Student: The target is a DUF1330 domain-containing protein, with this sequence: MGADSRIELTVRLWSTGAAERFAEYLDRLTSLLPRHRGEVARRIDSVEGGPGEPDTVLVLAFPDATAIDGFLRDPARADFEELAGQAITRSLITDGRTRVDPDEPATLHELRPDQP

The starting minibinder is: GEVTVRARYVFGGRLYEATVTVRLPIIVYVMVDPEENEIVFFIADADDEEVTFIIIRRNPDGSVTVTRFEGRTRDERL

Computed backbone of the complex, before any changes:
């Protein structure tokens, strides 16, 4: 499968605080992905909710830019425009692509408590 | 200048610590994937026009995979 040839659209979403509306909005938005050959590659939810932090980040994968354009301009989005206004205060859309970066100066390790 | 950002999180009852070193960060926030042992550092410039995500995953075999996303934010919204 051509997973390495996919392109990605990252969507950052800030909730109004109406949790049920936000969940419904995410369901309606992501339900449009299959007809554009898209999928949710990754979903990241905020744990602490710091100032300015989005509540959810979706990484959406598509086979090409035409698919992204079709998704973003899908007229079916008008069917839940009122819900969007009730669910989110802000959205940001970022074009890009993730790649494995073995040279990135980043670390991750388990912290073990001191013990005898 | 560079800045080292450090985050601690719990996954599967175990405590983990991740670090990244970034240049001239303006906006940095950290999020955890609820289904994977994975942490994401989001780094953006002041205008939120260029974005870098550094995604650090601890694999089941204990190895670490680091991925990098770089992109540009569009004017349009959902």
């Amino acid at each position: 499968m051509g997973a390495d040839s996919r392109i990605e659209l990252t969507v950052r979403l800030w909730s109004t605080g109406a949790a049920e509306r936000f969940a419904e909005y995410l369901d309606r938005l992501t339900s449009l992905l299959p007809r554009h050959r898209g999928e949710v590659a990754r979903r990241i939810d905020s744990v602490e909710g710091g100032p300015g932090e989005p509540d959810t980040v979706l990484v959406l994968a598509f086979p090409d830019a035409t698919a992204i354009d079709g998704f973003l301009r899908d007229p079916a989005r008008a069917d839940f425009e009122e819900l969007a206004g009730q669910a989110i205060t802000r959205s940001l859309i970022t074009d890009g692509r993730t790649r494995v970066d073995p040279d990135e100066p980043a670390t991750l390790h388990e912290l073990r408590p001191d013990q005898p | 200048g560079e800045v080292t950002v450090r985050a601690r999180y719990v996954f599967g009852g175990r405590l983990y610590e991740a670090t990244v070193t970034v240049r001239l960060p303006i906006i940095v926030y950290v999020m955890v994937d609820p289904e994977e042992n994975e942490i994401v550092f989001f780094i953006a410039d002041a205008d939120d026009e260029e974005v870098t995500f550094i995604i650090i995953r601890r694999n089941p075999d204990g190895s670490v995979t680091v991925t990098r996303f770089e992109g540009r934010t569009r004017d349009e919204r959902l």

Every structure here is a prediction, and every binding outcome is inferred from those structures rather than measured.

How does the first candidate fare, with the binder replacements I26->R and T67->K?

Tutor: It scores above the start and becomes the working design. On binder strand 6, T67 rests against target R99, while the longer lysine also reaches T98 and V100. That wider contact may outweigh the like charge of target R42 nearby. Binder loop position 26 makes no lasting contact before or after, but the two effects cannot be separated.

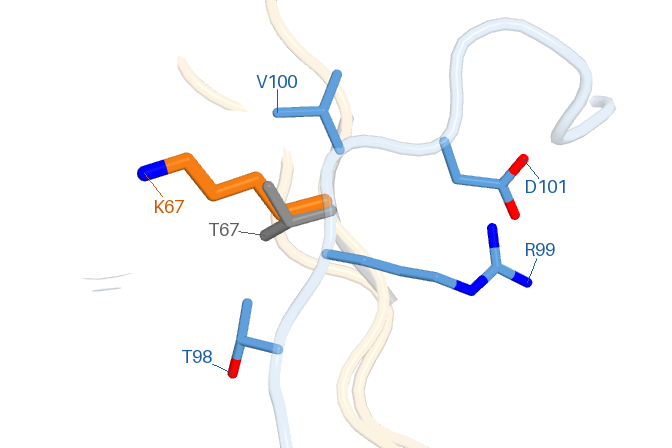
T67->K beside target T98, R99, V100 and D101, with the old side chain gray, the new one orange and target residues blue. In every panel, a dashed line is a polar contact in that particular model; the text goes by what most predictions agree on, which may be fewer bonds.

Student: What about adding Y9->R, E36->N and F53->Q?

Tutor: This ranks better, so all three join the working design. On binder strand 5, Q53 hydrogen-bonds to target T10 where phenylalanine only packed, a plausible match for the threonine hydroxyl. Binder position 9, on strand 1, lets go of target L108, which binder F11 now contacts, and the binder's loop residue N36 just grazes target R42. The credit belongs to the set.

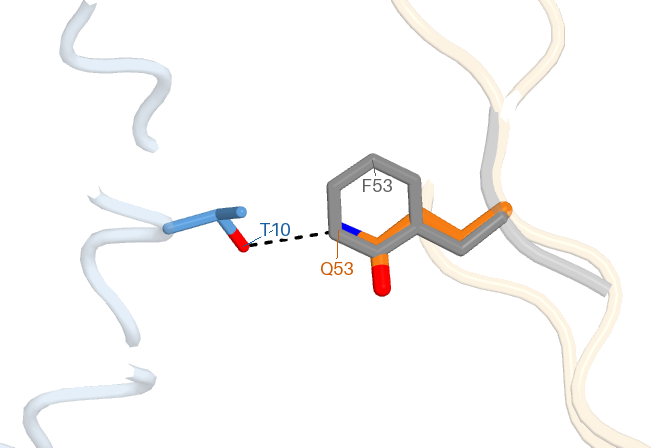
F53->Q beside target T10.

Student: What do M31->K and R68->Q do?

Tutor: They are predicted to destabilize the complex and are dropped. On binder strand 3, K31 gains a salt bridge to target E53 and hydrogen bonds to S46 and P54, but loses methionine's contact with V57. On strand 6, binder Q68 keeps the backbone bond to target R99 while forfeiting arginine's salt bridges to D101 and E104. Either loss could outweigh the gains.

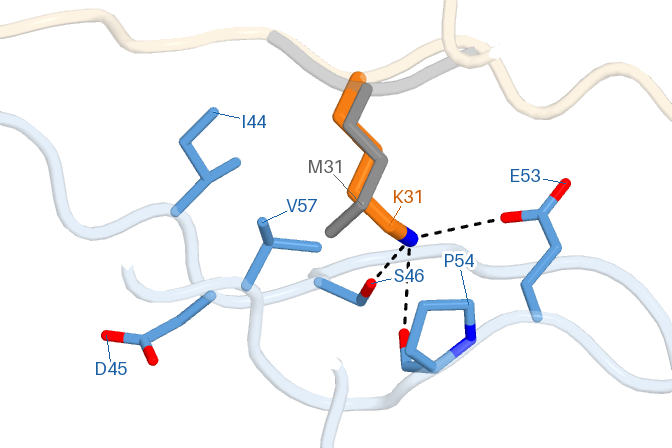
M31->K among target I44, S46, E53, P54 and V57.

Student: And D48->P, R68->M and F69->I together?

Tutor: That candidate scores far below the working design. Proline in the binder loop gives up the salt bridge to target R12, and methionine cannot pair with the charges of target D101 and E104. On strand 6, binder F69 lies along target T94 through R97, whereas isoleucine meets only T98. The large drop may reflect these losses adding up.

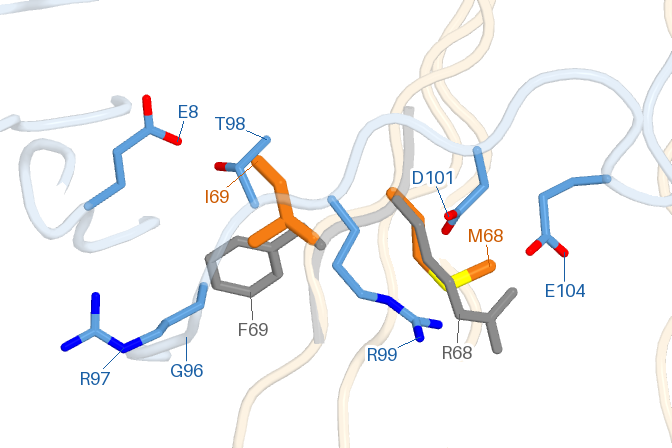
R68->M and F69->I near target G96 through R99, D101 and E104.

Student: How does K67->N do alone?

Tutor: It ranks worse, so the lysine stays. Asparagine hydrogen-bonds to target R99 but does not reproduce lysine's packing across T98, R99 and V100. This suggests that a long side chain lying along the target strand is worth more here than a short polar one.

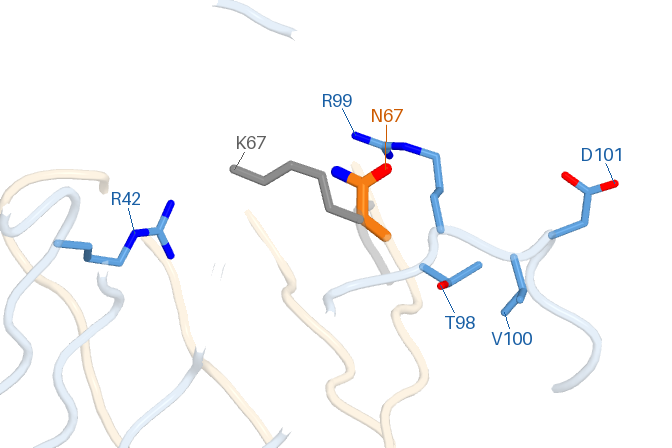
K67->N near target R42 and T98 through D101.

Student: What happens with F69->L?

Tutor: The candidate scores below the working design. Leucine still touches target G96 and R97 and adds T98, but loses T94 and D95. Glycine leaves the target backbone exposed, and a flat ring probably covers that surface better than a branched side chain does.

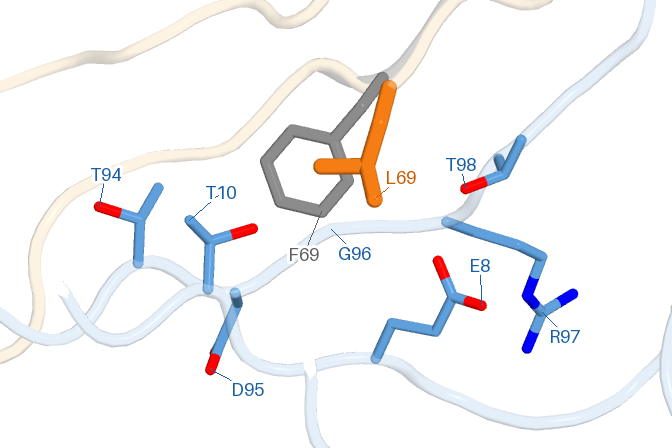
F69->L beside target T10 and T94 through T98.

Student: Suppose the replacements are Y29->L and I54->R.

Tutor: The pair ranks worse. On binder strand 3, leucine preserves the contact with target E53 and P54 but cannot make tyrosine's hydrogen bond to R12. On strand 5, binder R54 adds a salt bridge to target E104, which isoleucine only touched. The lost hydrogen bond is a possible cause, though either replacement could be responsible.

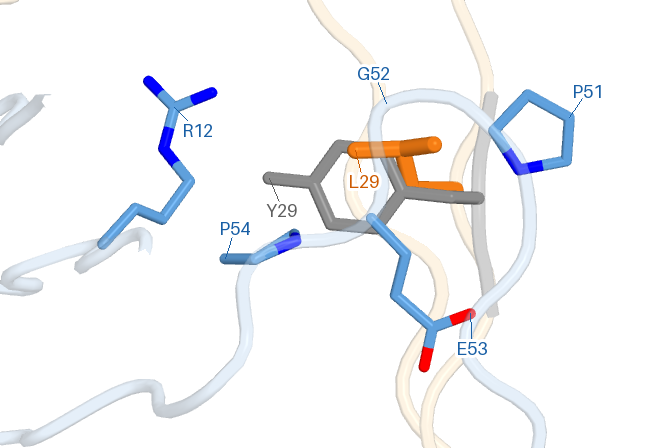
Y29->L near target R12 and P51 through P54.

Student: What does D33->W give?

Tutor: It is predicted to destabilize the complex. D33, on binder strand 3, sits against target I44, and tryptophan keeps that contact while adding R42. Those contacts do not explain the decline. Perhaps a small acid suits the neighborhood of the target's arginine better than a bulky ring.

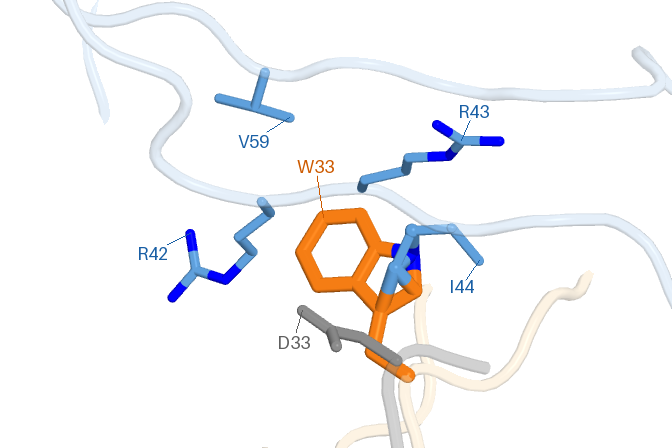
D33->W beside target R42, R43, I44 and V59.

Student: How about Y16->G, E17->L and I56->V?

Tutor: This candidate ranks far worse. In the working design, Y16 on binder strand 2 lies against target L108 and E110, and binder E17 pairs its backbone with target H109. Binder I56, on strand 5, meets target A106 and L108. None of the new residues holds a stable contact, and neighboring binder residues lose their hold on this stretch too. Glycine removes the ring and favors strands poorly, so it may loosen the pairing, but its share is not isolated.

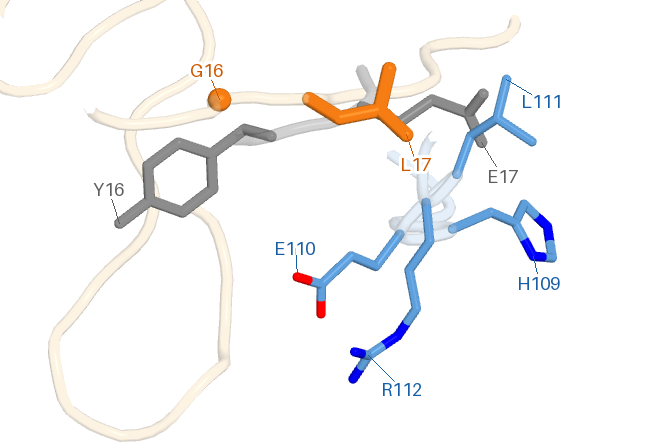
Y16->G and E17->L near target H109 through R112, with the old binder overlaid on the new pose.

Student: What comes of E76->Y and R77->T in the binder?

Tutor: They score about level with the working design and are not kept. In the binder's terminal loop, Y76 extends glutamate's contact with target L72 to target R77 and I93, and adds hydrogen bonds. Binder T77, however, loses arginine's hydrogen bonds and its contact with target L92, while binder L78 slips off target V11 and L29. Gains and losses may cancel.

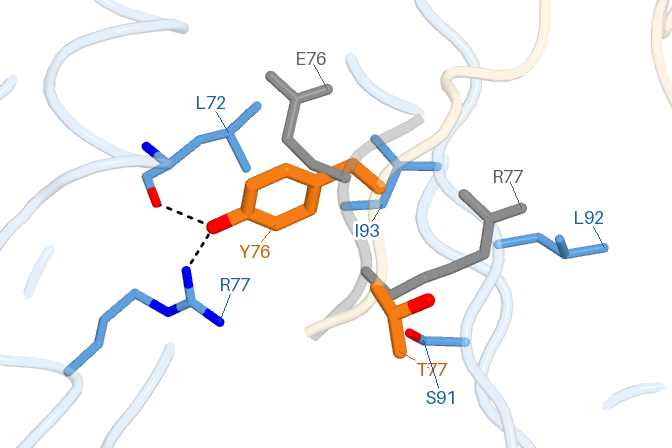
Binder E76->Y and R77->T near target L72, R77 and S91 through I93.

Student: And F69->Y?

Tutor: Tyrosine scores below phenylalanine. The ring now contacts target R97 and R99 and leaves T94, D95 and G96. The added hydroxyl seems to be poorly accommodated in the original position, so being aromatic is apparently not enough.

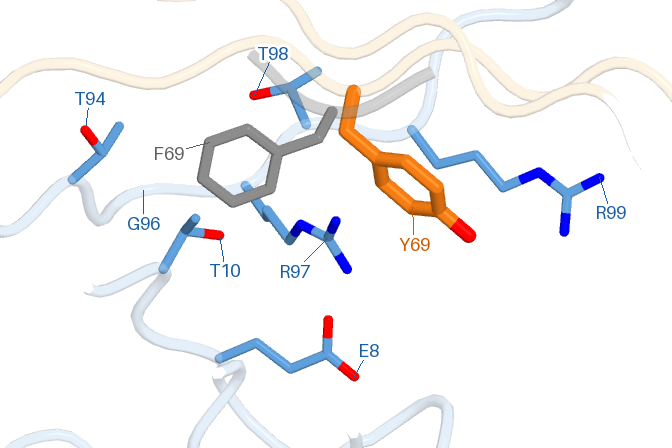
F69->Y near target T94 and G96 through R99.

Student: What is predicted for Y29->G with F69->K?

Tutor: A large destabilization of the complex. Glycine loses the hydrogen bond to target R12 and scarcely reaches E53 and P54. Lysine finds a salt bridge with target E8 and touches T98, but abandons the surface from T94 to R97. Removing rings from separate patches probably costs more than the new charge pair returns.

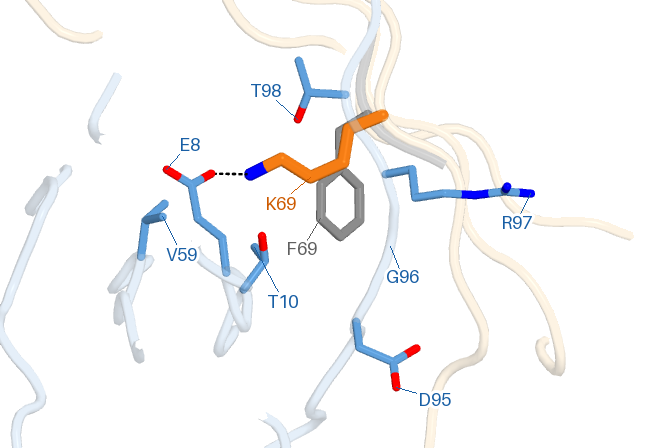
F69->K near target E8, T10 and D95 through T98.

Student: How does L24->G compare?

Tutor: It ranks better and is carried into the working design. Neither residue at this binder loop position makes a lasting target contact. Binder E70 gains a backbone hydrogen bond to target R97, but that bond also appears in candidates that rank worse, so the contacts leave the gain unexplained. Glycine might let the loop adopt a less strained shape.

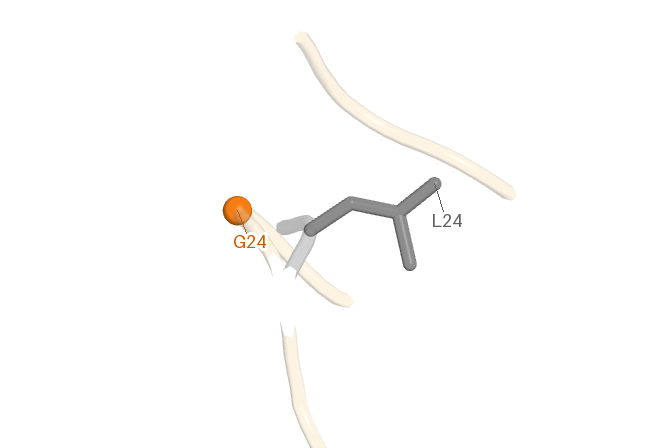
L24->G, with no target residue close enough to be drawn.

Student: What about V51->T and R74->Y?

Tutor: Together they score below the new working design. On binder strand 5, threonine trades valine's contact with target T94 for a hydrogen bond to R12. In the binder loop, tyrosine retains the backbone bond to target I93 but loses arginine's salt bridges to D69 and D95. That acidic patch likely prefers a positive partner, although the threonine may also contribute.

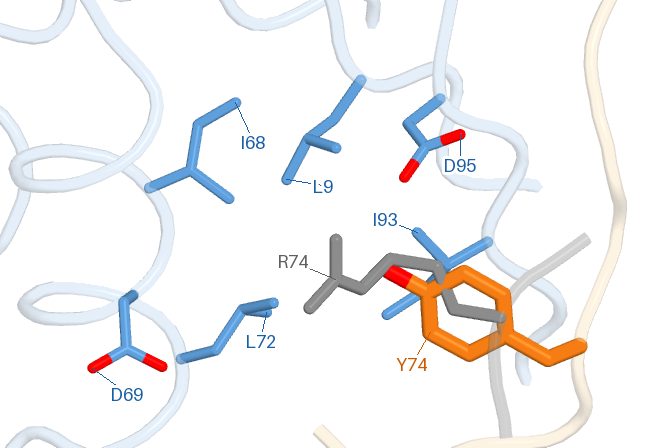
R74->Y near target D69, L72, I93 and D95.

Student: Where do K67->T and F69->A land?

Tutor: They rank worse than the working design. Restoring threonine gives up target V100, and alanine touches only target T98 in place of the stretch beneath phenylalanine. Both shorten a side chain on binder strand 6, and the result agrees with the earlier single replacements at these positions.

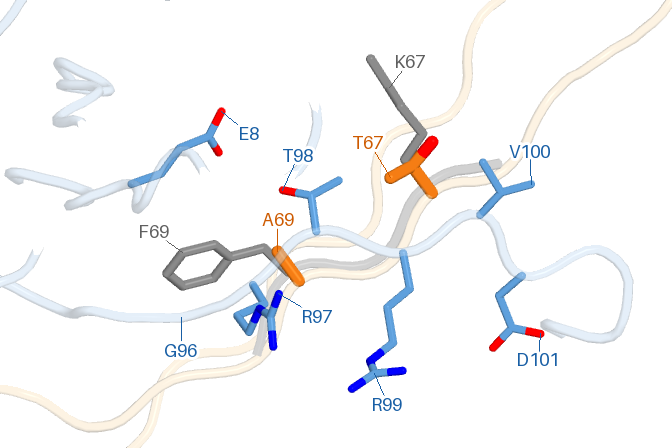
K67->T and F69->A along target G96 through D101.

Student: And Y16->L with D48->T?

Tutor: This pair is predicted to destabilize the complex. Leucine still meets target L108 and E110, although binder F11 loses its contact with that target leucine. Threonine gives up aspartate's salt bridge to target R12 and its contact with L92. The missing charge pair is the more visible explanation, but neither replacement is tested alone.

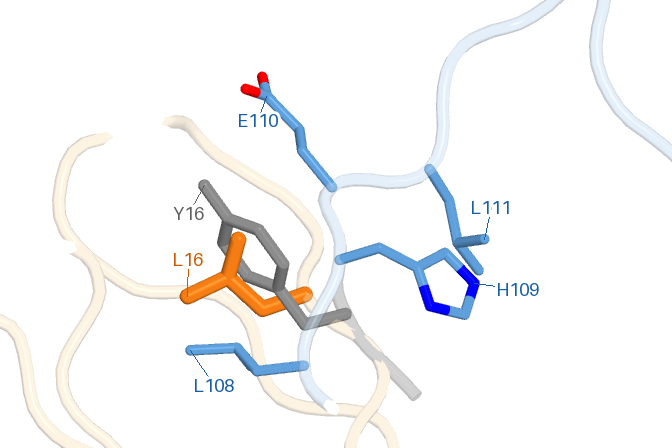
Y16->L beside target L108 through L111.

Student: Which design ranks best overall?

Tutor: The working design carrying Y9->R, L24->G, I26->R, E36->N, F53->Q and T67->K. It scores far above the start, and its interface is predicted with confidence.

Its sequence is: GEVTVRARRVFGGRLYEATVTVRGPRIVYVMVDPENNEIVFFIADADDEEVTQIIIRRNPDGSVTVKRFEGRTRDERL

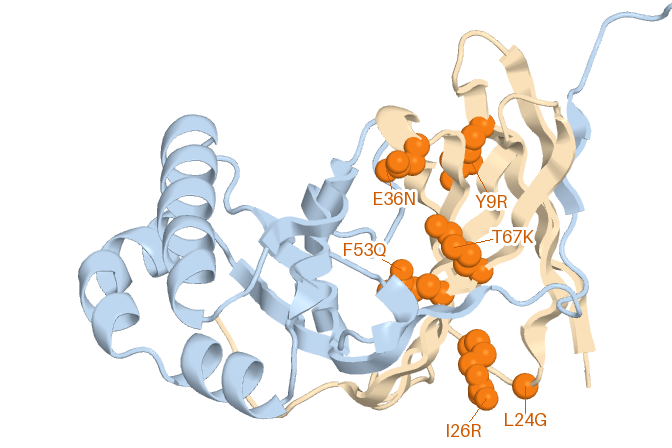
The whole final complex, with the target pale blue, the binder pale orange and side chains that differ from the start as orange spheres.

Student: So what does this target want from a binder?

Tutor: The predictions favor backbone pairing along two target stretches. Binder strand 6 and the following loop run along target I93 to D101, and binder strand 2 pairs with target T107 to L111.

Single replacements give the clearest side-chain preferences. Binder position 69 favors phenylalanine over leucine or tyrosine for covering target T94 to R97. Position 67 favors the reach of lysine over asparagine, position 33 aspartate over tryptophan, and position 24, away from the interface, glycine over leucine.

Grouped replacements offer softer evidence. They favor keeping complementary charges: binder D48 against target R12, binder R68 against target E104, and binder R74 against target D69 and D95. They also support binder Y16 and I56 around target L108, binder M31 against target I44 and V57, and hydrogen bonds from binder Y29 and Q53 to target R12 and T10, respectively.

The predictions argue against stripping interface rings down to glycine or alanine, neutralizing those paired charges, or giving up broad packing for a new salt bridge or hydrogen bond.